The target is a hydrolase of the HAD family from Gammaproteobacteria. The site combines a helical face, rich in tyrosines and aliphatic side chains, with neighbouring loops and strands, and the binder is a nanobody of 119 residues. All structures and binding outcomes described here are computed, not measured.

Target sequence: MSYLDDEIIEYFKKNNTEITTLTKIKHDLMVEKMSQSIPFSVTNIAWSLLKNSIYLGIATSKTSMDALVEKIKLTTESDVIIIGDTTDDAYSIGIKHLSPALGIFSTIPQHTYITQESLDWIAGISFEGYIYFSKL

Starting nanobody: QLQLVESGGGLVQPGGSLRLSCEASGFTLSDFNMGWYRQAPGKQRELVAFISLRSSTEYADSVKGRFTISRDNAKNTVYLQMNSLRPEDTAIYYCAARRLEDGEPKTYWGKGTPVTVSS

Predicted complex (target, then binder):
């Protein structure tokens, strides 16, 4: 497990926030489903090729991060999956913990994706800090 | 009082090089993850280079192979070596220090140093 994953788990434990890692099987299935369903450009989702994508702003903006959280909460009440290209593990987290979770993941220098097993929608925070959301 | 002061920006021709410096005062730089962000006119501020408190580095795809971030903890300074500069690199460059404080992400910004790449 990378030191990034250790820091994530330690942070949530200290803050009494429930977070679980996906099993390897479930994680691999999610990555395969994403790769089959979503256009990628080199290392990131090609958001311009997703007809329903919207740009929500920059991750260093509180207003933009709040907009992402609110968009996801309007879309689902169930647990979400967070997957990053630098973190080794994928995480499942309850919707009530979404705001602090995305705050932490926004500090990690990676492309971070937020979705659900159904893959009916996907959100992303790019390495550069750009925030996108798309129904699929 | 925590302060970050960038220097080394300026006007440079395409293909040229610049070295940016970010000197910290009022805190120990080795306790922070550090980053260089840039903001071009009419665009949003974006991360281009990152160095962790453990000195691992990451770069935006647009600058990989051309930019190198480094730190000198003895001088309490972070550097960005920018080579093979392109007009698209024109922006104000900001140094940032980030860590968790009281369980929340906290970012301390410098005032920025302008870089213009133009013939």
């Amino acid at each position: 497990m990378s030191y990034l994953d250790d820091e994530i788990i330690e942070y949530f434990k200290k803050n009494n926030t429930e977070i679980t890692t996906l099993t390897k099987i479930k994680h691999d299935l999610m990555v395969e489903k994403m790769s089959q369903s979503i256009p990628f450009s080199v290392t990131n989702i090609a958001w311009s090729l997703l007809k329903n994508s919207i740009y929500l702003g920059i991750a260093t903006s509180k207003t933009s991060m709040d907009a992402l959280v609110e968009k996801i909460k309007l879309t689902t009440e169930s647990d979400v999956i967070i997957i990053g290209d630098t973190t080794d593990d994928a995480y499942s987290i309850g919707i009530k913990h979404l705001s602090p979770a995305l705050g932490i993941f926004s500090t990690i220098p990676q492309h971070t994706y937020i979705t659900q097993e159904s893959l009916d929608w996907i959100a992303g925070i790019s390495f550069e800090g750009y925030i996108y959301f798309s129904k699929l | 009082q925590l302060q970050l002061v960038e220097s080394g920006g300026g006007l440079v021709q395409p293909g040229g090089s610049l070295r940016l410096s970010c000197e910290a005062s009022g805190f120990t730089l080795s306790d922070f993850n550090m980053g260089w962000y840039r903001q071009a006119p009419g665009k949003q501020r974006e991360l281009v280079a990152f160095i962790s408190l453990r000195s691992s580095t990451e770069y935006a795809d647009s600058v990989k192979g051309r930019f190198t971030i480094s730190r000198d903890n003895a001088k309490n300074t972070v550097y960005l070596q920018m080579n093979s500069l392109r007009p698209e690199d024109t922006a104000i460059y900001y140094c940032a220090a980030r860590r968790l404080e009281d369980g929340e992400p906290k970012t301390y910004w410098g005032k920025g140093t302008p870089v213009t790449v133009s013939s």

Residues are numbered sequentially along each chain, not by an antibody scheme. At the start, the nanobody's CDR3 lies against target helix residues Tyr11, Gly103 and Thr107, while CDR2 meets the target's Tyr3, Glu7, Pro109 and Phe127. The framework also takes part, with its Leu47 forming a backbone hydrogen bond to target Glu128. Each variant is compared with the parent sequence, meaning the best nanobody so far.

What happens when F50W enlarges an aromatic side chain in CDR2?

Predicted binding is improved, and the change is carried forward. Trp50 rests on target Pro109, just as phenylalanine does. Elsewhere, binder Asp61 and Leu100 gain packing on target Thr43 and Ile104 respectively, and binder Arg98 trades packing on target Thr107 for a hydrogen bond to the backbone of target Ser106. Any benefit may come from these small adjustments around the interface.

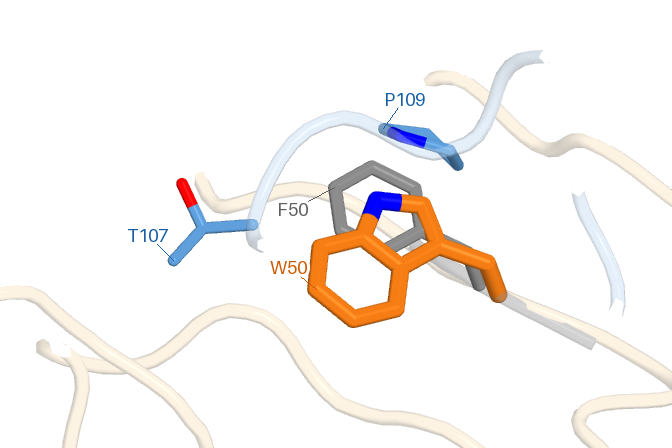
F50W beside target Thr107 and Pro109, with the old side chain in gray, the new one in orange and target residues in blue. Throughout, dashed lines are the polar contacts of just the one model drawn; the description keeps to bonds found in a majority of the models.

How does L100F, which puts an aromatic ring in CDR3, compare?

Predicted binding is essentially unchanged, so the parent sequence stays. Leucine packs against target Ile104 and Thr107, whereas phenylalanine covers Tyr11, Gly103 and Ile104 on the same helical face. The binder's own Gly103 loses a backbone hydrogen bond to target Tyr11. The patch seems to accept either hydrophobic side chain.

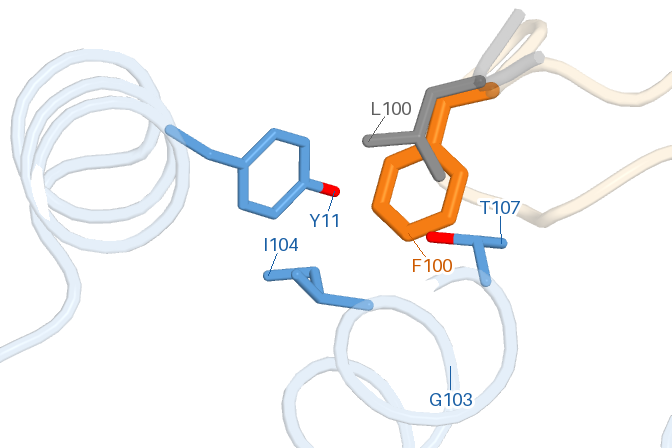
L100F with target Tyr11, Gly103, Ile104 and Thr107.

What does S52R do in CDR2?

It is predicted to impair binding severely and is dropped. The small Ser52 hydrogen-bonds to target Tyr3, but with arginine there is no reliable model of the complex. A long, charged side chain may not fit here, although there are no new contacts to confirm that.

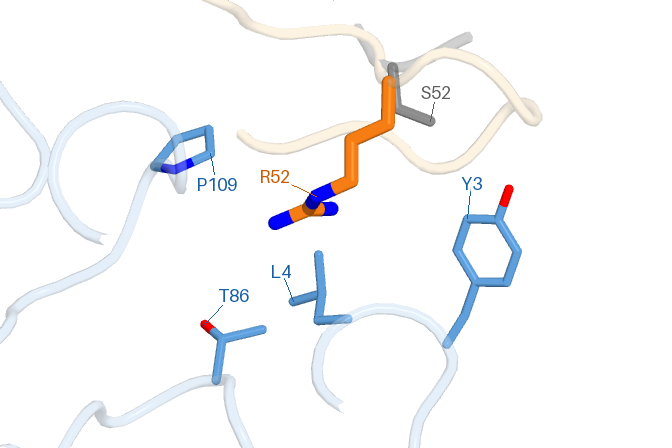
S52R with target Tyr3, Leu4, Thr86 and Pro109.

What if R98L replaces a charged CDR3 residue with a hydrophobic one?

This variant underperforms badly in silico, and arginine is retained. Arg98 forms hydrogen bonds with target Ser106, including one to its backbone. A leucine side chain can make none, and the nanobody can no longer be placed with confidence, which suggests that these polar contacts help anchor CDR3.

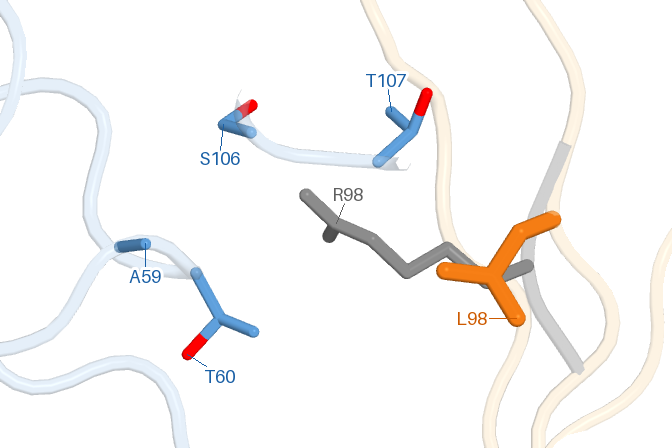
R98L with target Ala59, Thr60, Ser106 and Thr107.

How does the small, polar side chain of L100S fare?

The modelled interaction gets much weaker, and the change is discarded. Where leucine sits against target Ile104 and Thr107, serine only grazes those residues and Tyr11. Binder Ser52 gains packing on target Tyr3, as does binder Arg98 on target Thr107, but this apparently cannot make up for the lost hydrophobic cover.

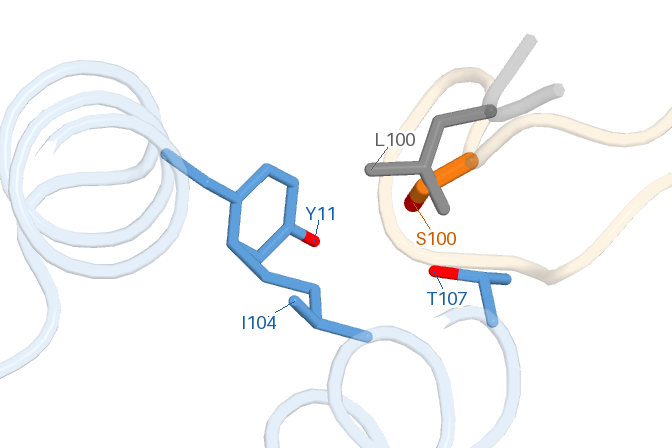
L100S with target Tyr11, Ile104 and Thr107.

What follows from reversing a CDR3 charge with E104R?

Predicted binding is sharply reduced, so glutamate stays. Glu104 only brushes target Lys62, and arginine finds no lasting partner. The nanobody shifts: its Gln44 gains packing on target Ile58 and its Arg98 hydrogen-bonds to target Thr107, while its Tyr37, Glu58 and Asp61 lose packing on target Thr60, Pro109 and Thr43 respectively. Repulsion from the lysine could contribute, but so faint a contact hardly explains the size of the effect.

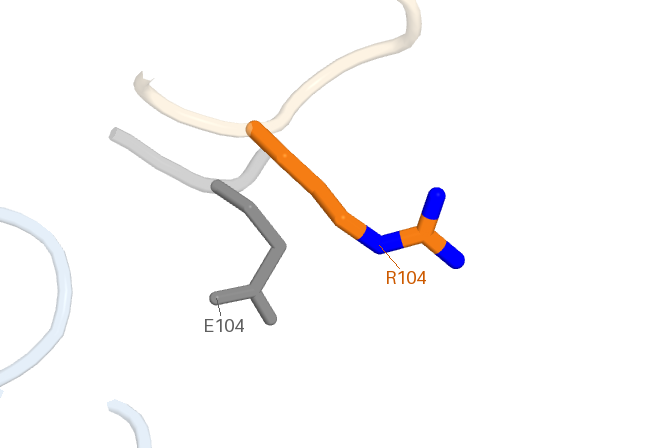
E104R with the old binder laid onto the new pose, and no target residue close enough to be drawn.

What about L100M, which swaps a branched hydrophobic side chain for an unbranched one?

It outperforms the parent sequence in silico and is kept alongside Trp50. In place of leucine's contacts with target Ile104 and Thr107, methionine touches target Tyr11, Gly103 and Ile104, while binder Gly103 loses its backbone hydrogen bond to that tyrosine. Phenylalanine has the same partners without the gain, so the contacts alone do not explain it. The flexible methionine may simply follow the surface more closely.

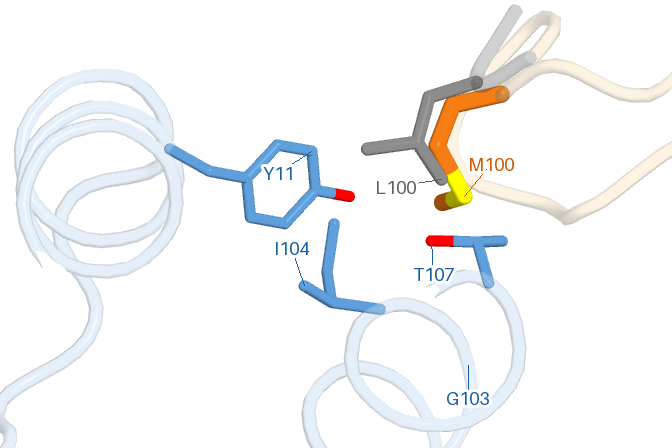
L100M with target Tyr11, Gly103, Ile104 and Thr107.

Can the polar amide of R98N stand in for arginine?

The change is predicted to impair binding greatly and is set aside. The parent's Arg98 hydrogen-bonds to target Ser106, whereas the variant yields no dependable bound arrangement. Asparagine can donate hydrogen bonds too, so arginine's reach or positive charge probably matters beyond polarity alone.

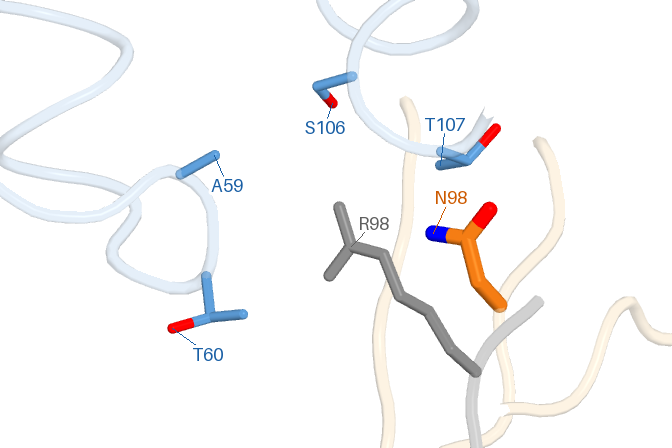
R98N with target Ala59, Thr60, Ser106 and Thr107.

What happens if W50F restores the original CDR2 ring?

Predicted binding is about the same, and Trp50 remains. Both rings lie on target Pro109, and no other contact changes. Tryptophan's earlier advantage is not evident with Met100 present, so it may depend on the surrounding sequence.

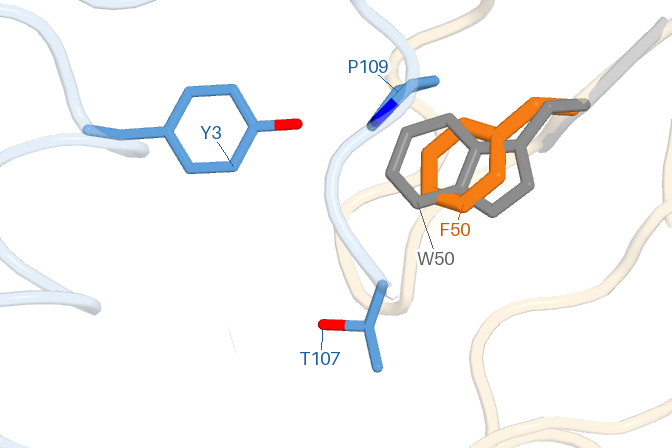
W50F with target Tyr3, Thr107 and Pro109.

How does E58R, a charge reversal in CDR2, turn out?

The modelled interaction gets much stronger, and this variant becomes the parent sequence. Glu58 packs against target Pro109 and Phe127. Arginine keeps the Phe127 contact and adds a salt bridge to target Asp85 and a hydrogen bond to target Thr86. A positive side chain plausibly suits this acidic loop far better than a negative one.

The nanobody also moves. Its Leu47 gains packing on target Pro109, its Trp50 reaches target Phe127, and its Gln44 transfers its packing from target Tyr55 to Ile58. Binder Glu46 stops packing on target Glu128, and binder Ser56 loses a hydrogen bond to target Tyr3.

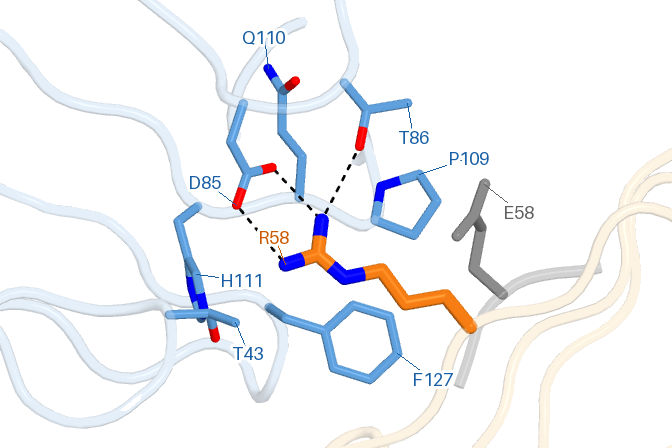
E58R with target residues including Asp85, Thr86, Pro109 and Phe127.

Does the extra methyl group of S52T make a difference?

It leaves predicted binding practically unchanged, and serine is kept. In the current parent sequence Ser52 packs against target Tyr3, which threonine only skims. Taken with the arginine variant, this suggests that small size matters more here than close contact with the tyrosine.

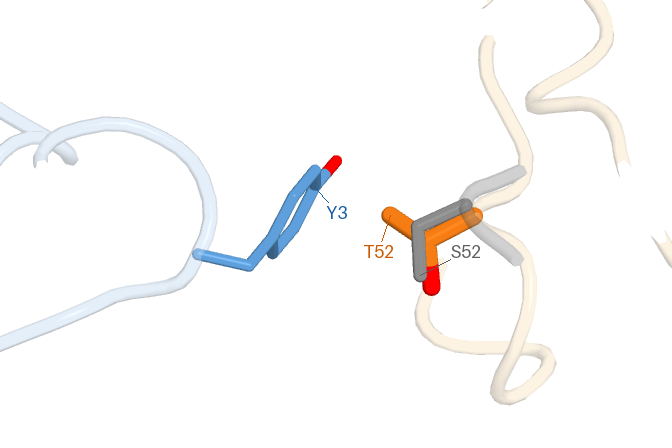
S52T beside target Tyr3.

What is the effect of removing a CDR2 ring with Y59T?

The variant performs on a par with the parent sequence in silico and is not adopted. Both tyrosine and threonine make only glancing contact with target Phe127, so the ring seems to contribute little. Binder Asp61 gains a hydrogen bond to target Thr43, while binder Trp109 loses its packing on target Thr60.

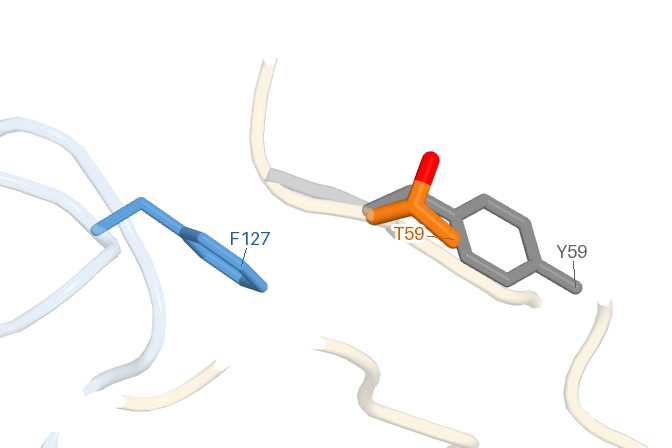
Y59T beside target Phe127.

How does CDR3 respond to P105L?

Predicted binding is greatly reduced, so proline stays. Pro105 nestles against target Tyr11, Ile104 and Thr107, and leucine retains only Ile104. Binder Met100 and Glu104 also lose packing on target Ile104 and Tyr11 respectively, and binder Gln44 loses a hydrogen bond to target Tyr55. Proline's rigid ring probably both fits the helical face and holds the loop in shape for its neighbours.

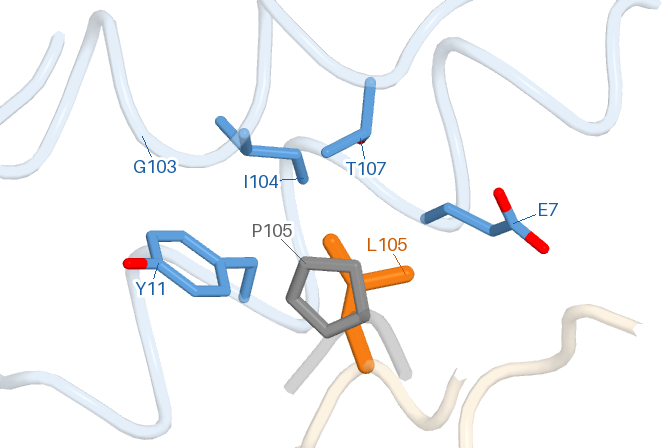
P105L with target Glu7, Tyr11, Gly103, Ile104 and Thr107.

What does the large aromatic side chain of R98F bring?

The modelled interaction becomes far weaker, and the change is rejected. In this parent sequence, Arg98 forms a salt bridge with target Glu7, packs against target Thr107 and hydrogen-bonds to that threonine, backbone included. Phenylalanine holds no consistent contact, which again points to a need for a long, positive hydrogen-bond donor.

Binder Trp50, Met100 and Glu104 also lose packing on target Phe127, Glu7 and Tyr11 respectively. New hydrogen bonds from binder Arg58 to the backbone of target Pro109, and from binder Asp61 to target Thr43, do not compensate.

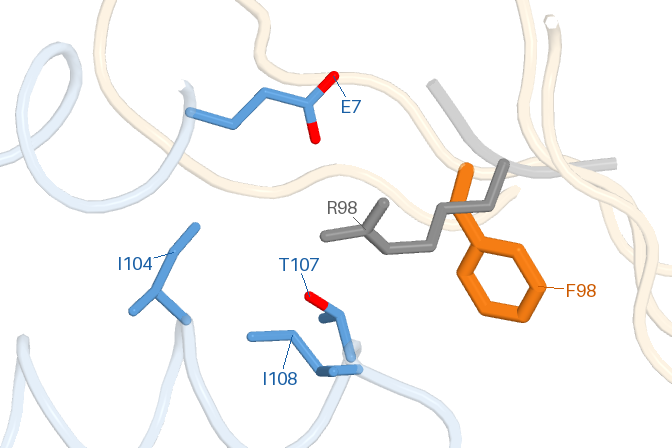
R98F with target Glu7, Ile104, Thr107 and Ile108.

What if M100H sets an imidazole ring against the helices?

It underperforms by a wide margin in silico, leaving methionine in place. Met100 now lies against target Glu7 and Ile104, and histidine keeps only the latter. Binder Arg98 loses its salt bridge to target Glu7 and its bond to the backbone of target Thr107, and binder Leu47 comes off target Pro109. Binder Arg58 and Asp61 gain the same hydrogen bonds as in the previous variant. Since phenylalanine is tolerated here in an earlier parent sequence, histidine's polarity is a likelier cause than its ring shape.

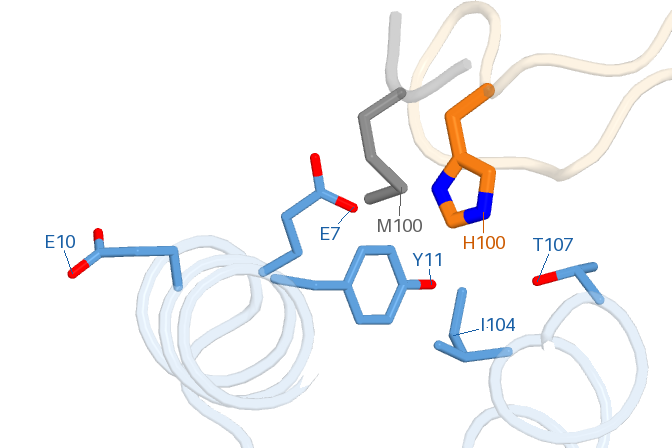
M100H with target Glu7, Glu10, Tyr11, Ile104 and Thr107.

What comes of R54M, which removes a CDR2 charge but keeps a long side chain?

It is predicted to impair binding and is not kept. Both side chains rest on target Tyr3, so the local contact does not explain the loss. Further away, binder Leu47 and Trp50 lose packing on target Pro109 and Phe127 respectively, and binder Gln44 moves its packing from target Ile58 to Tyr55. These shifts may outweigh the hydrogen bonds that binder Arg58 and Asp61 again pick up.

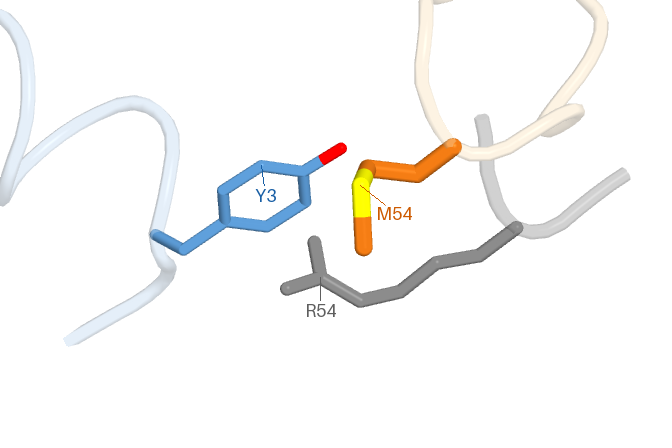
R54M beside target Tyr3.

Does N33S, a shorter polar side chain in CDR1, alter anything?

Predicted binding is effectively unchanged, so asparagine remains. Serine preserves the hydrogen bond to target Tyr3, and binder Leu53 gains packing on the same tyrosine. Either small polar residue appears able to fill this role.

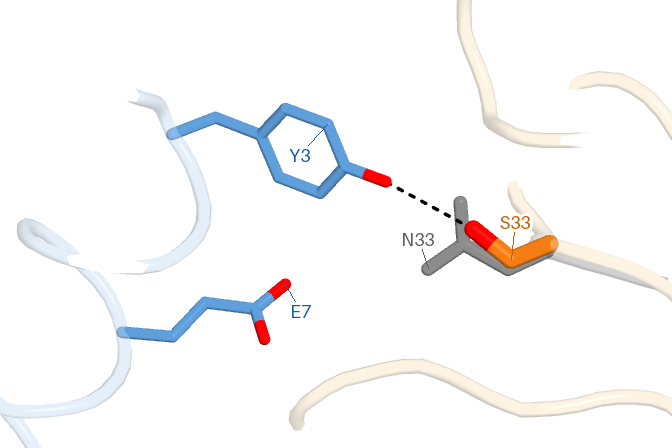
N33S with target Tyr3 and Glu7.

Which design is best overall?

The nanobody carrying F50W+E58R+L100M is, and it far outperforms the starting sequence in silico, with a confidently predicted interface.

Final nanobody: QLQLVESGGGLVQPGGSLRLSCEASGFTLSDFNMGWYRQAPGKQRELVAWISLRSSTRYADSVKGRFTISRDNAKNTVYLQMNSLRPEDTAIYYCAARRMEDGEPKTYWGKGTPVTVSS

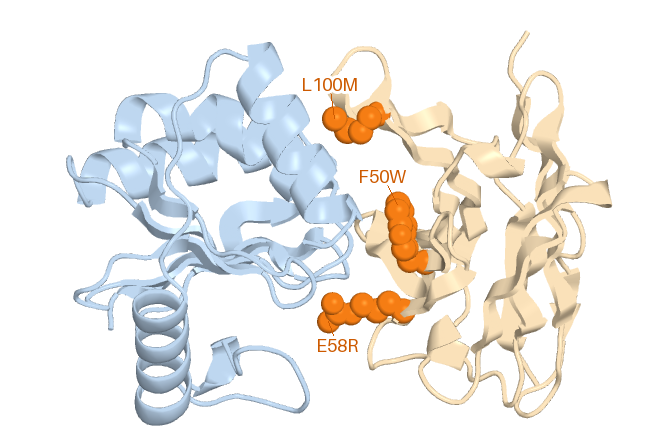
The whole final complex, with the target in pale blue, the binder in pale orange and the side chains that differ from the start as orange spheres.

So what does this target want from a binder?

The predictions favor two binder arginines: Arg58, facing target Asp85 and Thr86, and Arg98, facing target Glu7 and Thr107. Against the helical patch around target Ile104, they favor proline at binder position 105 and a sizeable hydrophobic residue at 100, with methionine the best of those tried. An aromatic ring at binder position 50 covers target Pro109, though tryptophan's edge over phenylalanine is not consistent. Framework residues Glu46, Leu47 and Ala60 meet the target around Phe127, Glu128 and Tyr130, but no variant tests them.

In the binder, the models tolerate small polar residues at 33 and 52, and threonine at 59. They disfavor replacing Arg98 with leucine, asparagine or phenylalanine, putting serine or histidine at 100, swapping Pro105 for leucine and, less severely, swapping Arg54 for methionine. Added positive charge is predicted to help where it finds an acidic partner, as at 58, while arginine at 52 or 104 is strongly disfavored.